Client: My target is a DinB family protein from a Chloroflexota bacterium: MPYDEPADLIASAEATIDTIALLLGDISEEVGDTPGAWSIAQILNHLLDTERRYFARVRRLRTESQPQMKVMPDADVTRLTALQAWKLFYKLRQRHIRLLRSLKPGEWRRSGTLSPIGKVTIAGIIRHMSAHDAAHTAQIARRLSGRPG

The starting design is a 64-residue minibinder: PEEEEEWFEDFDFDDIPPPPLSPEEYFKFHRMQKSFIKLVHRSDDDVKKPLIEELKEILADFLQ

Co-folded model of the target and the binder:
């Protein structure tokens, strides 16, 4: 599949932080809350929390033989300010991208289990991360465009 | 291929599950992002803001 190439998966991971950096440049002076919906801070805290999980899973898949992992409940969002969460997410995604660039081609197929989902590979984890990135990048854009709710 | 499709659909990291888009549709989304970022970086300062506003509108409509 065309989207399964390592270079494309890495490019998708990079596009997320490049796009969010561009969007957030417009809000550094005017960060505010929107009642009843996730704020920018909540979205960025969520991205940071999920990035920790993606990164940990990729590291285990690379270093362990068929690790047995579990889906964990999402952490409570809104612990850090938008800028604090953004800075940490950006730094962690950069470390994650360096790890992905260091993978040999065959390592992208290293596998384990993620209960209750089933079998996962590094490539599969990054594809799911890319879809998750896209959803939340759109969500950030909606909040920045003044959408109600 | 069926293993990857099953994992994609069954694997949810978020309170808002990712939409059921094909891998090609996600690739198109990320290509569009890269193209807009390049355009913004090449543009004069007086054109950057309108371009960023257009990107916001495109992204805000994505997955709706």
């Amino acid at each position: 599949m065309p989207y399964d190439e390592p270079a494309d998966l890495i490019a998708s991971a990079e596009a997320t932080i490049d796009t969010i950096a561009l969007l957030l440049g417009d809000i550094s002076e005017e960060v505010g809350d929107t009642p009843g919906a996730w704020s920018i801070a909540q979205i960025l805290n969520h991205l940071l929390d999920t990035e920790r999980r993606y990164f940990a899973r990729v590291r285990r898949l690379r270093t362990e033989s068929q690790p047995q992992m579990k889906v964990m409940p999402d952490a409570d969002v809104t612990r850090l300010t938008a800028l604090q969460a953004w800075k940490l997410f950006y730094k962690l995604r950069q470390r994650h991208i360096r790890l992905l660039r260091s993978l040999k081609p065959g390592e992208w197929r290293r596998s384990g289990t993620l209960s209750p989902i089933g079998k996962v590979t590094i490539a599969g984890i990054i594809r799911h991360m890319s879809a998750h990135d896209a959803a939340h990048t759109a969500q950030i854009a909606r909040r920045l465009s003044g959408r109600p709710g | 291929p069926e293993e990857e499709e099953e994992w994609f659909e069954d694997f949810d990291f978020d309170d808002i599950p990712p939409p059921p888009l094909s891998p090609e549709e996600y690739f198109k989304f990320h290509r569009m992002q890269k193209s807009f970022i390049k355009l913004v970086h090449r543009s004069d300062d007086d054109v950057k803001k309108p371009l960023i506003e257009e990107l916001k509108e495109i992204l805000a409509d994505f997955l709706q």

How does it sit?

Consultant: Its opening loop reaches target Y54, R57 and H128. Its first helix runs past target Y3, T19 and A134, and its second meets target L22, L23, A141 and R147. All structures and effects here are computed predictions, and real binding may differ.

Client: The first candidate changes F to I at position 13, F to D at 27 and A to L at 60.

Consultant: F13 lies against target Y54, R57 and H128, F27 against target Y3, and A60 against target R142 and R147. Predicted affinity decreases, so the start remains the reference, our best design so far. No reliable placement emerges, and blame cannot be apportioned.

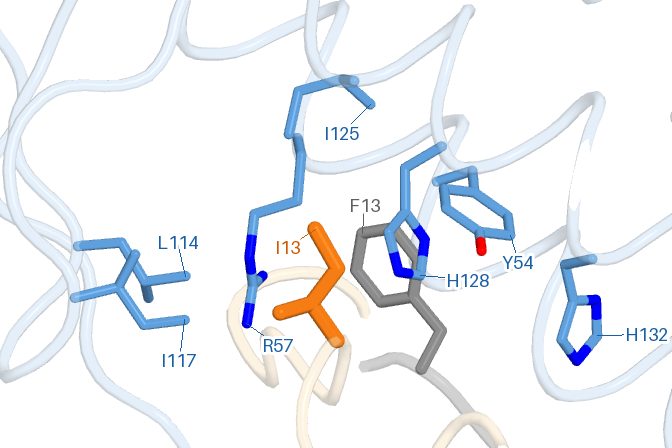
F to I at position 13, old side chain gray and new orange, with target residues including Y54, R57 and H128 in blue. Here and below, any dashes link polar atoms that lie close in one sampled model; the discussion ignores those that don't recur across predictions.

Client: What about P to N at position 17?

Consultant: This loop proline has no lasting target contact. Predicted affinity increases greatly, making this the reference. N17 only grazes target H136 and Q139, but the binder shifts: its D15 hydrogen-bonds to target H132, and its P18 meets target A135 and Q139. Removing proline's backbone constraint may let the loop settle.

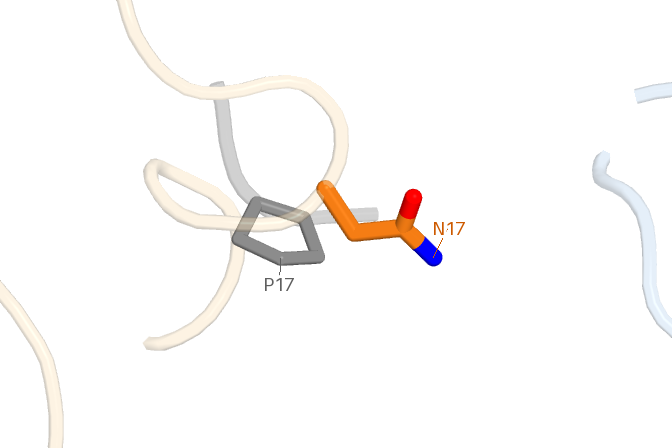
P to N at position 17, with the old binder overlaid on the new pose.

Client: And A to L at position 60 alone?

Consultant: A60, in the second helix, faces target R142 and R147. The substitution is predicted to be strongly deleterious. The binder has no dependable position, perhaps because leucine cannot fit where a methyl group does.

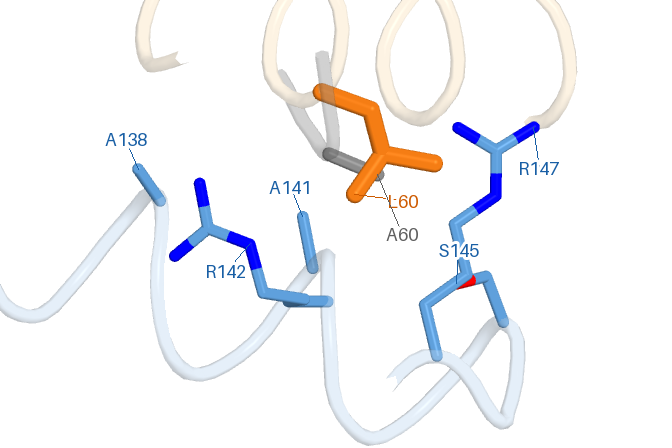
A to L at position 60, near target A141, R142 and R147.

Client: P to M at position 1?

Consultant: The terminal proline has no regular partner, and replacing it is predicted to be neutral. Methionine finds none either, so the reference stands.

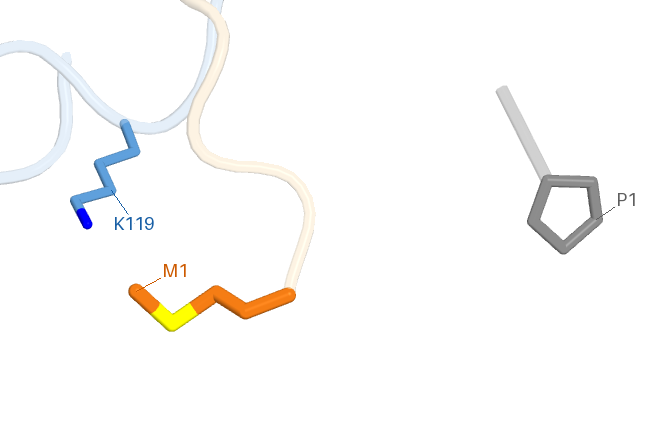
P to M at position 1, with target K119.

Client: Take W to F at position 7, P to S at 20 and E to D at 24.

Consultant: Of these, only P20 now holds steady contacts, with target H128, A131 and H132. This candidate ranks lower. Serine loses them, the binder shifts, and its D15 hydrogen bond disappears. Losing the proline ring is a plausible cause, though not an isolated one.

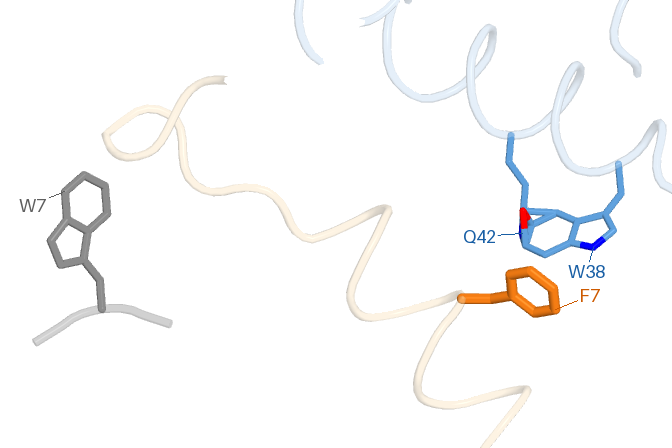
W to F at position 7, with target W38 and Q42.

Client: How does V to E at position 40 fare?

Consultant: V40, in the first helix, rests on target L22. Predicted affinity decreases sharply, and no convincing complex forms. Pressing a charged carboxylate against leucine probably costs hydration without offering a partner.

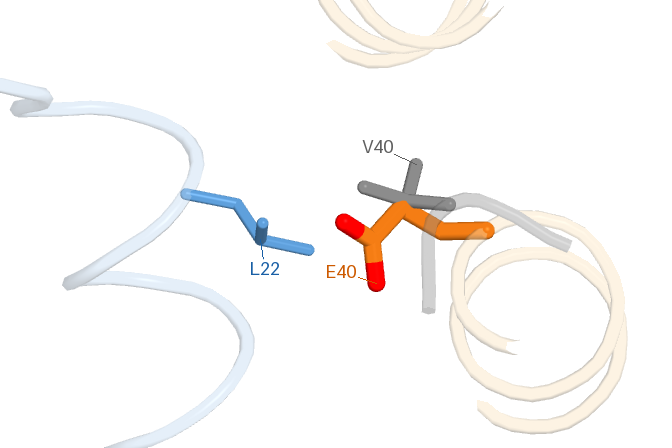
V to E at position 40, beside target L22.

Client: Consider F to A at position 13, L to A at 21 and F to R at 29.

Consultant: F13 brushes target P73 and D74. L21 covers target A134 and A135 and shares a backbone hydrogen bond with target A131, while F29 meets target A134 and T137. The set is predicted to be very harmful, leaving the placement uncertain. Stripping hydrophobic cover from target A134 may contribute.

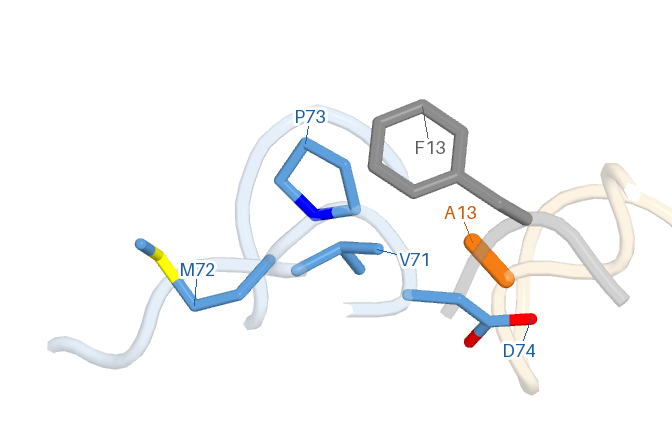
F to A at position 13, near target P73 and D74.

Client: What of I to S at position 16, F to Y at 27 and H to F at 30?

Consultant: I16 has no stable contact, F27 touches target P2 and Y3, and H30 touches target Y3 and S12. Together they are predicted to be beneficial, and all three enter the reference. S16 meets target W38, and its backbone hydrogen-bonds to target Q139. Y27 keeps the same partners, and F30 adds target A11. Better nonpolar packing and the new loop anchor may outweigh some lost loop contacts, but no substitution earns individual credit.

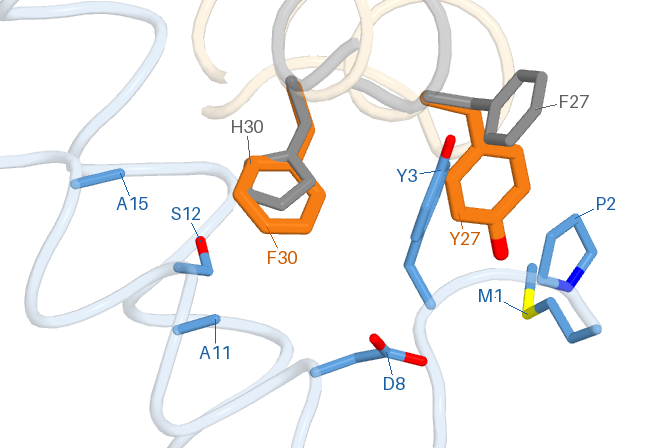
H to F at position 30 and F to Y at 27, with target P2, Y3, A11 and S12.

Client: Suppose we change F to L at position 13, P to V at 18 and L to M at 21.

Consultant: F13 is now unengaged, P18 contacts target H136 and Q139, and L21 still meets target A131, A134 and A135. Predicted affinity decreases. L13 skims target D74, V18 trades target H136 for A135, and the backbone hydrogen bonds from binder positions 16 and 21 vanish, suggesting a poorly seated loop.

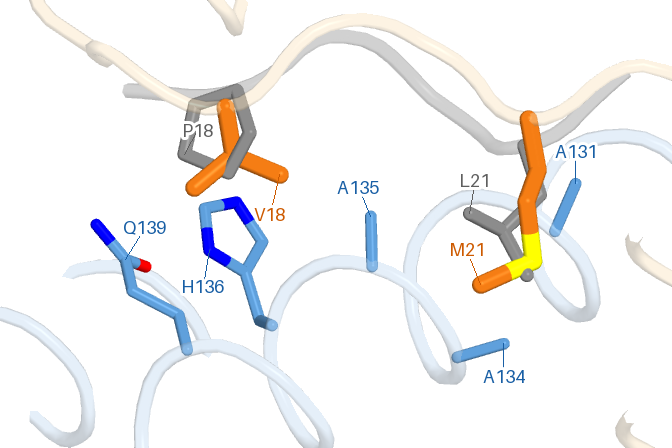
L to M at position 21 and P to V at 18, with target A131, A134, A135 and Q139.

Client: And L to M at position 21 by itself?

Consultant: Leucine sits over target A134 and A135, its backbone bonded to target A131. Methionine ranks lower. It retains only target A134, the binder moves, and neighboring P20 loses its contacts. Leucine's branched shape probably helps position this stretch.

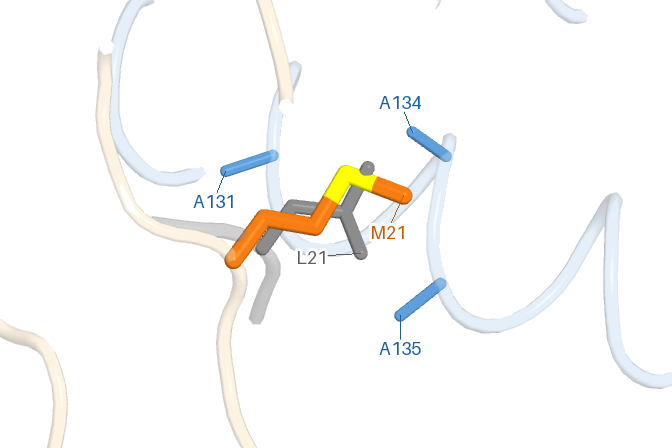
L to M at position 21, beside target A131, A134 and A135.

Client: D to L at position 10?

Consultant: This loop aspartate has no consistent partner. The change is predicted to be harmless, but is not kept. Leucine is likewise unengaged, so its hydrophobicity presumably goes unused.

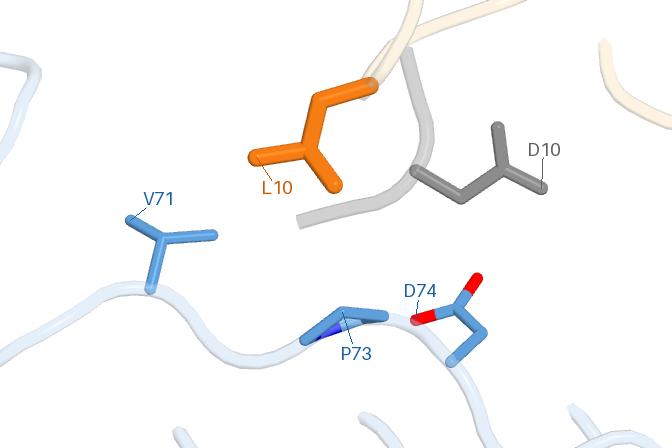
D to L at position 10, with target V71, P73 and D74.

Client: What happens with L to Q at position 59?

Consultant: L59, in the second helix, nestles against target L23 and A141. Predicted affinity decreases steeply. Glutamine makes only glancing contact with those and with target T19, T137 and A138. A polar amide seems ill suited to this largely nonpolar patch.

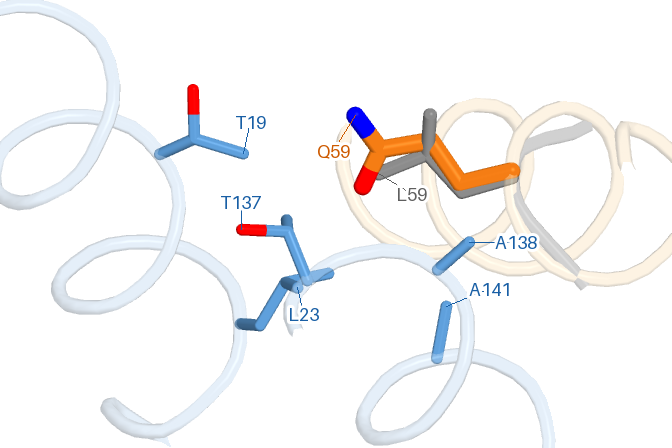
L to Q at position 59, among target T19, L23, A138 and A141.

Client: How about D to N at position 14, Y to A at 26 and K to A at 56?

Consultant: D14 lacks steady contacts. Y26 spans target Y3, S130, A131 and A134 and hydrogen-bonds to target S12, while K56 lies along target L23, A141 and L144. The combination is predicted to be deleterious. A26 touches target A131 and forms a backbone hydrogen bond to target Y3, but loses the rest, and A56 scarcely reaches target L23 and A141. Both alanines probably leave gaps.

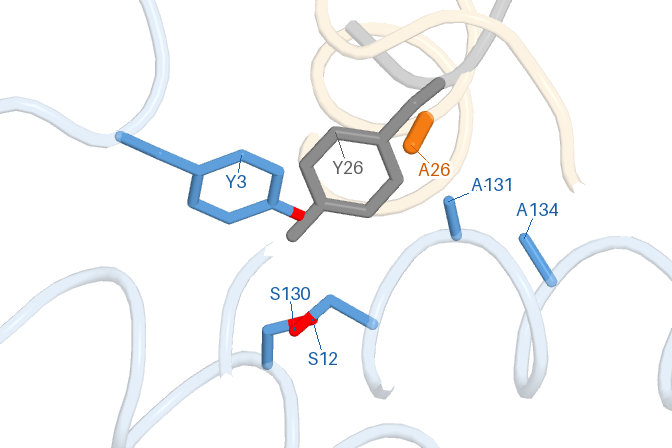
Y to A at position 26, with target Y3, S12, A131 and A134.

Client: And just D to N at position 14?

Consultant: The aspartate has no fixed partner, and predicted affinity is essentially unchanged, so the reference stays. Asparagine gains no partner either, which points to one or both alanines for the previous loss.

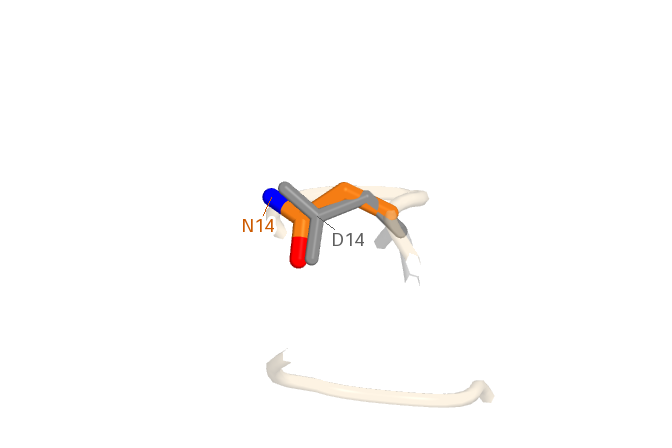
D to N at binder position 14.

Client: Next is N to H at position 17, I to L at 52 and E to H at 57.

Consultant: N17 now leans on target W38, I52 touches target L22, and E57 forms a salt bridge with target R147. The candidate ranks lower. L52 keeps its partner, but H17 makes only light contact, binder S16 loses its hydrogen bond, and H57 offers a hydrogen bond in place of the salt bridge. Either the loop disturbance or the lost charge could matter.

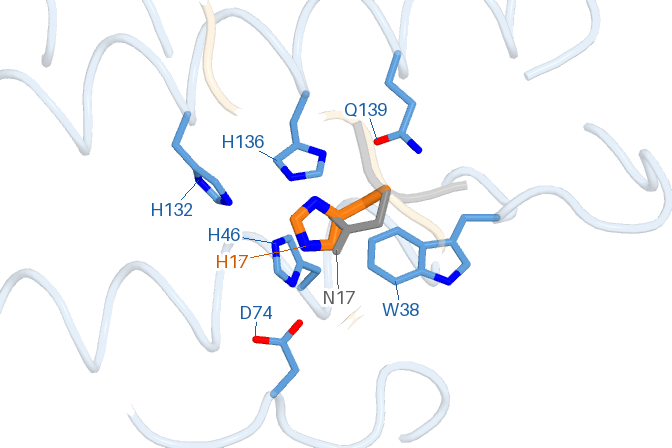
N to H at position 17, near target W38, H136 and Q139.

Client: What about P to M at position 20, R to N at 31 and E to A at 57?

Consultant: P20 fits against target H128, A131 and H132, R31 grazes target Y3, and E57 pairs with target R147. These substitutions are predicted to be harmful. M20 only brushes target H128 and A131, N31 and A57 disengage, and binder S16 and L21 lose their backbone hydrogen bonds. Loop shape and charge pairing are again both suspects.

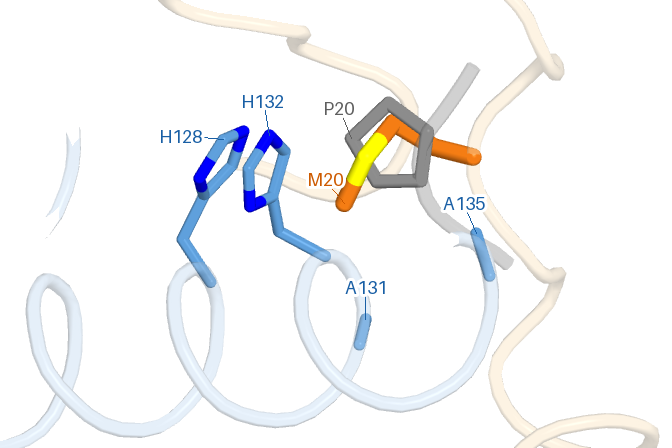
P to M at position 20, with target H128, A131 and H132.

Client: Which design comes out best?

Consultant: The one carrying S16, N17, Y27 and F30, which ranks far higher than the start and has a confidently predicted interface: PEEEEEWFEDFDFDDSNPPPLSPEEYYKFFRMQKSFIKLVHRSDDDVKKPLIEELKEILADFLQ

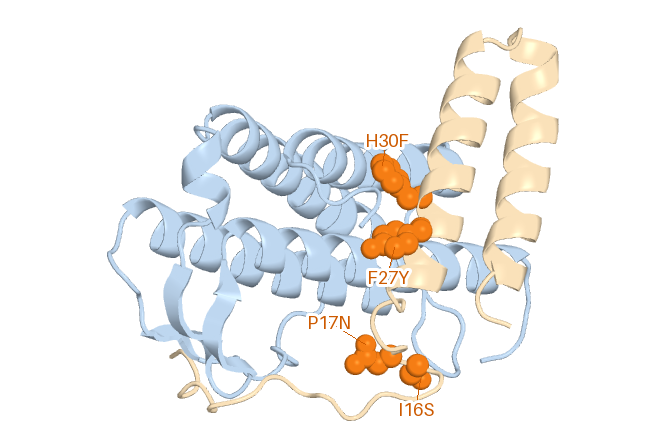
The final complex, target pale blue and binder pale orange, with side chains that differ from the start as orange spheres.

Client: So what does this target want?

Consultant: The predictions favor nonpolar binder residues V40 and L59 against target L22 and L23, and a small residue at binder position 60. In the loop they favor asparagine over proline at 17, and leucine over methionine at 21, against target A134 and A135.

Grouped substitutions more tentatively support binder S16, P20, aromatic rings at 26, 27, 29 and 30, the long side chain of K56, and an acid at 57 facing target R147. Binder positions 1, 10 and 14 tolerate the changes tried. Avoid charge at 40, polarity at 59, bulk at 60, and changes that pull the loop's backbone away from target A131 and Q139.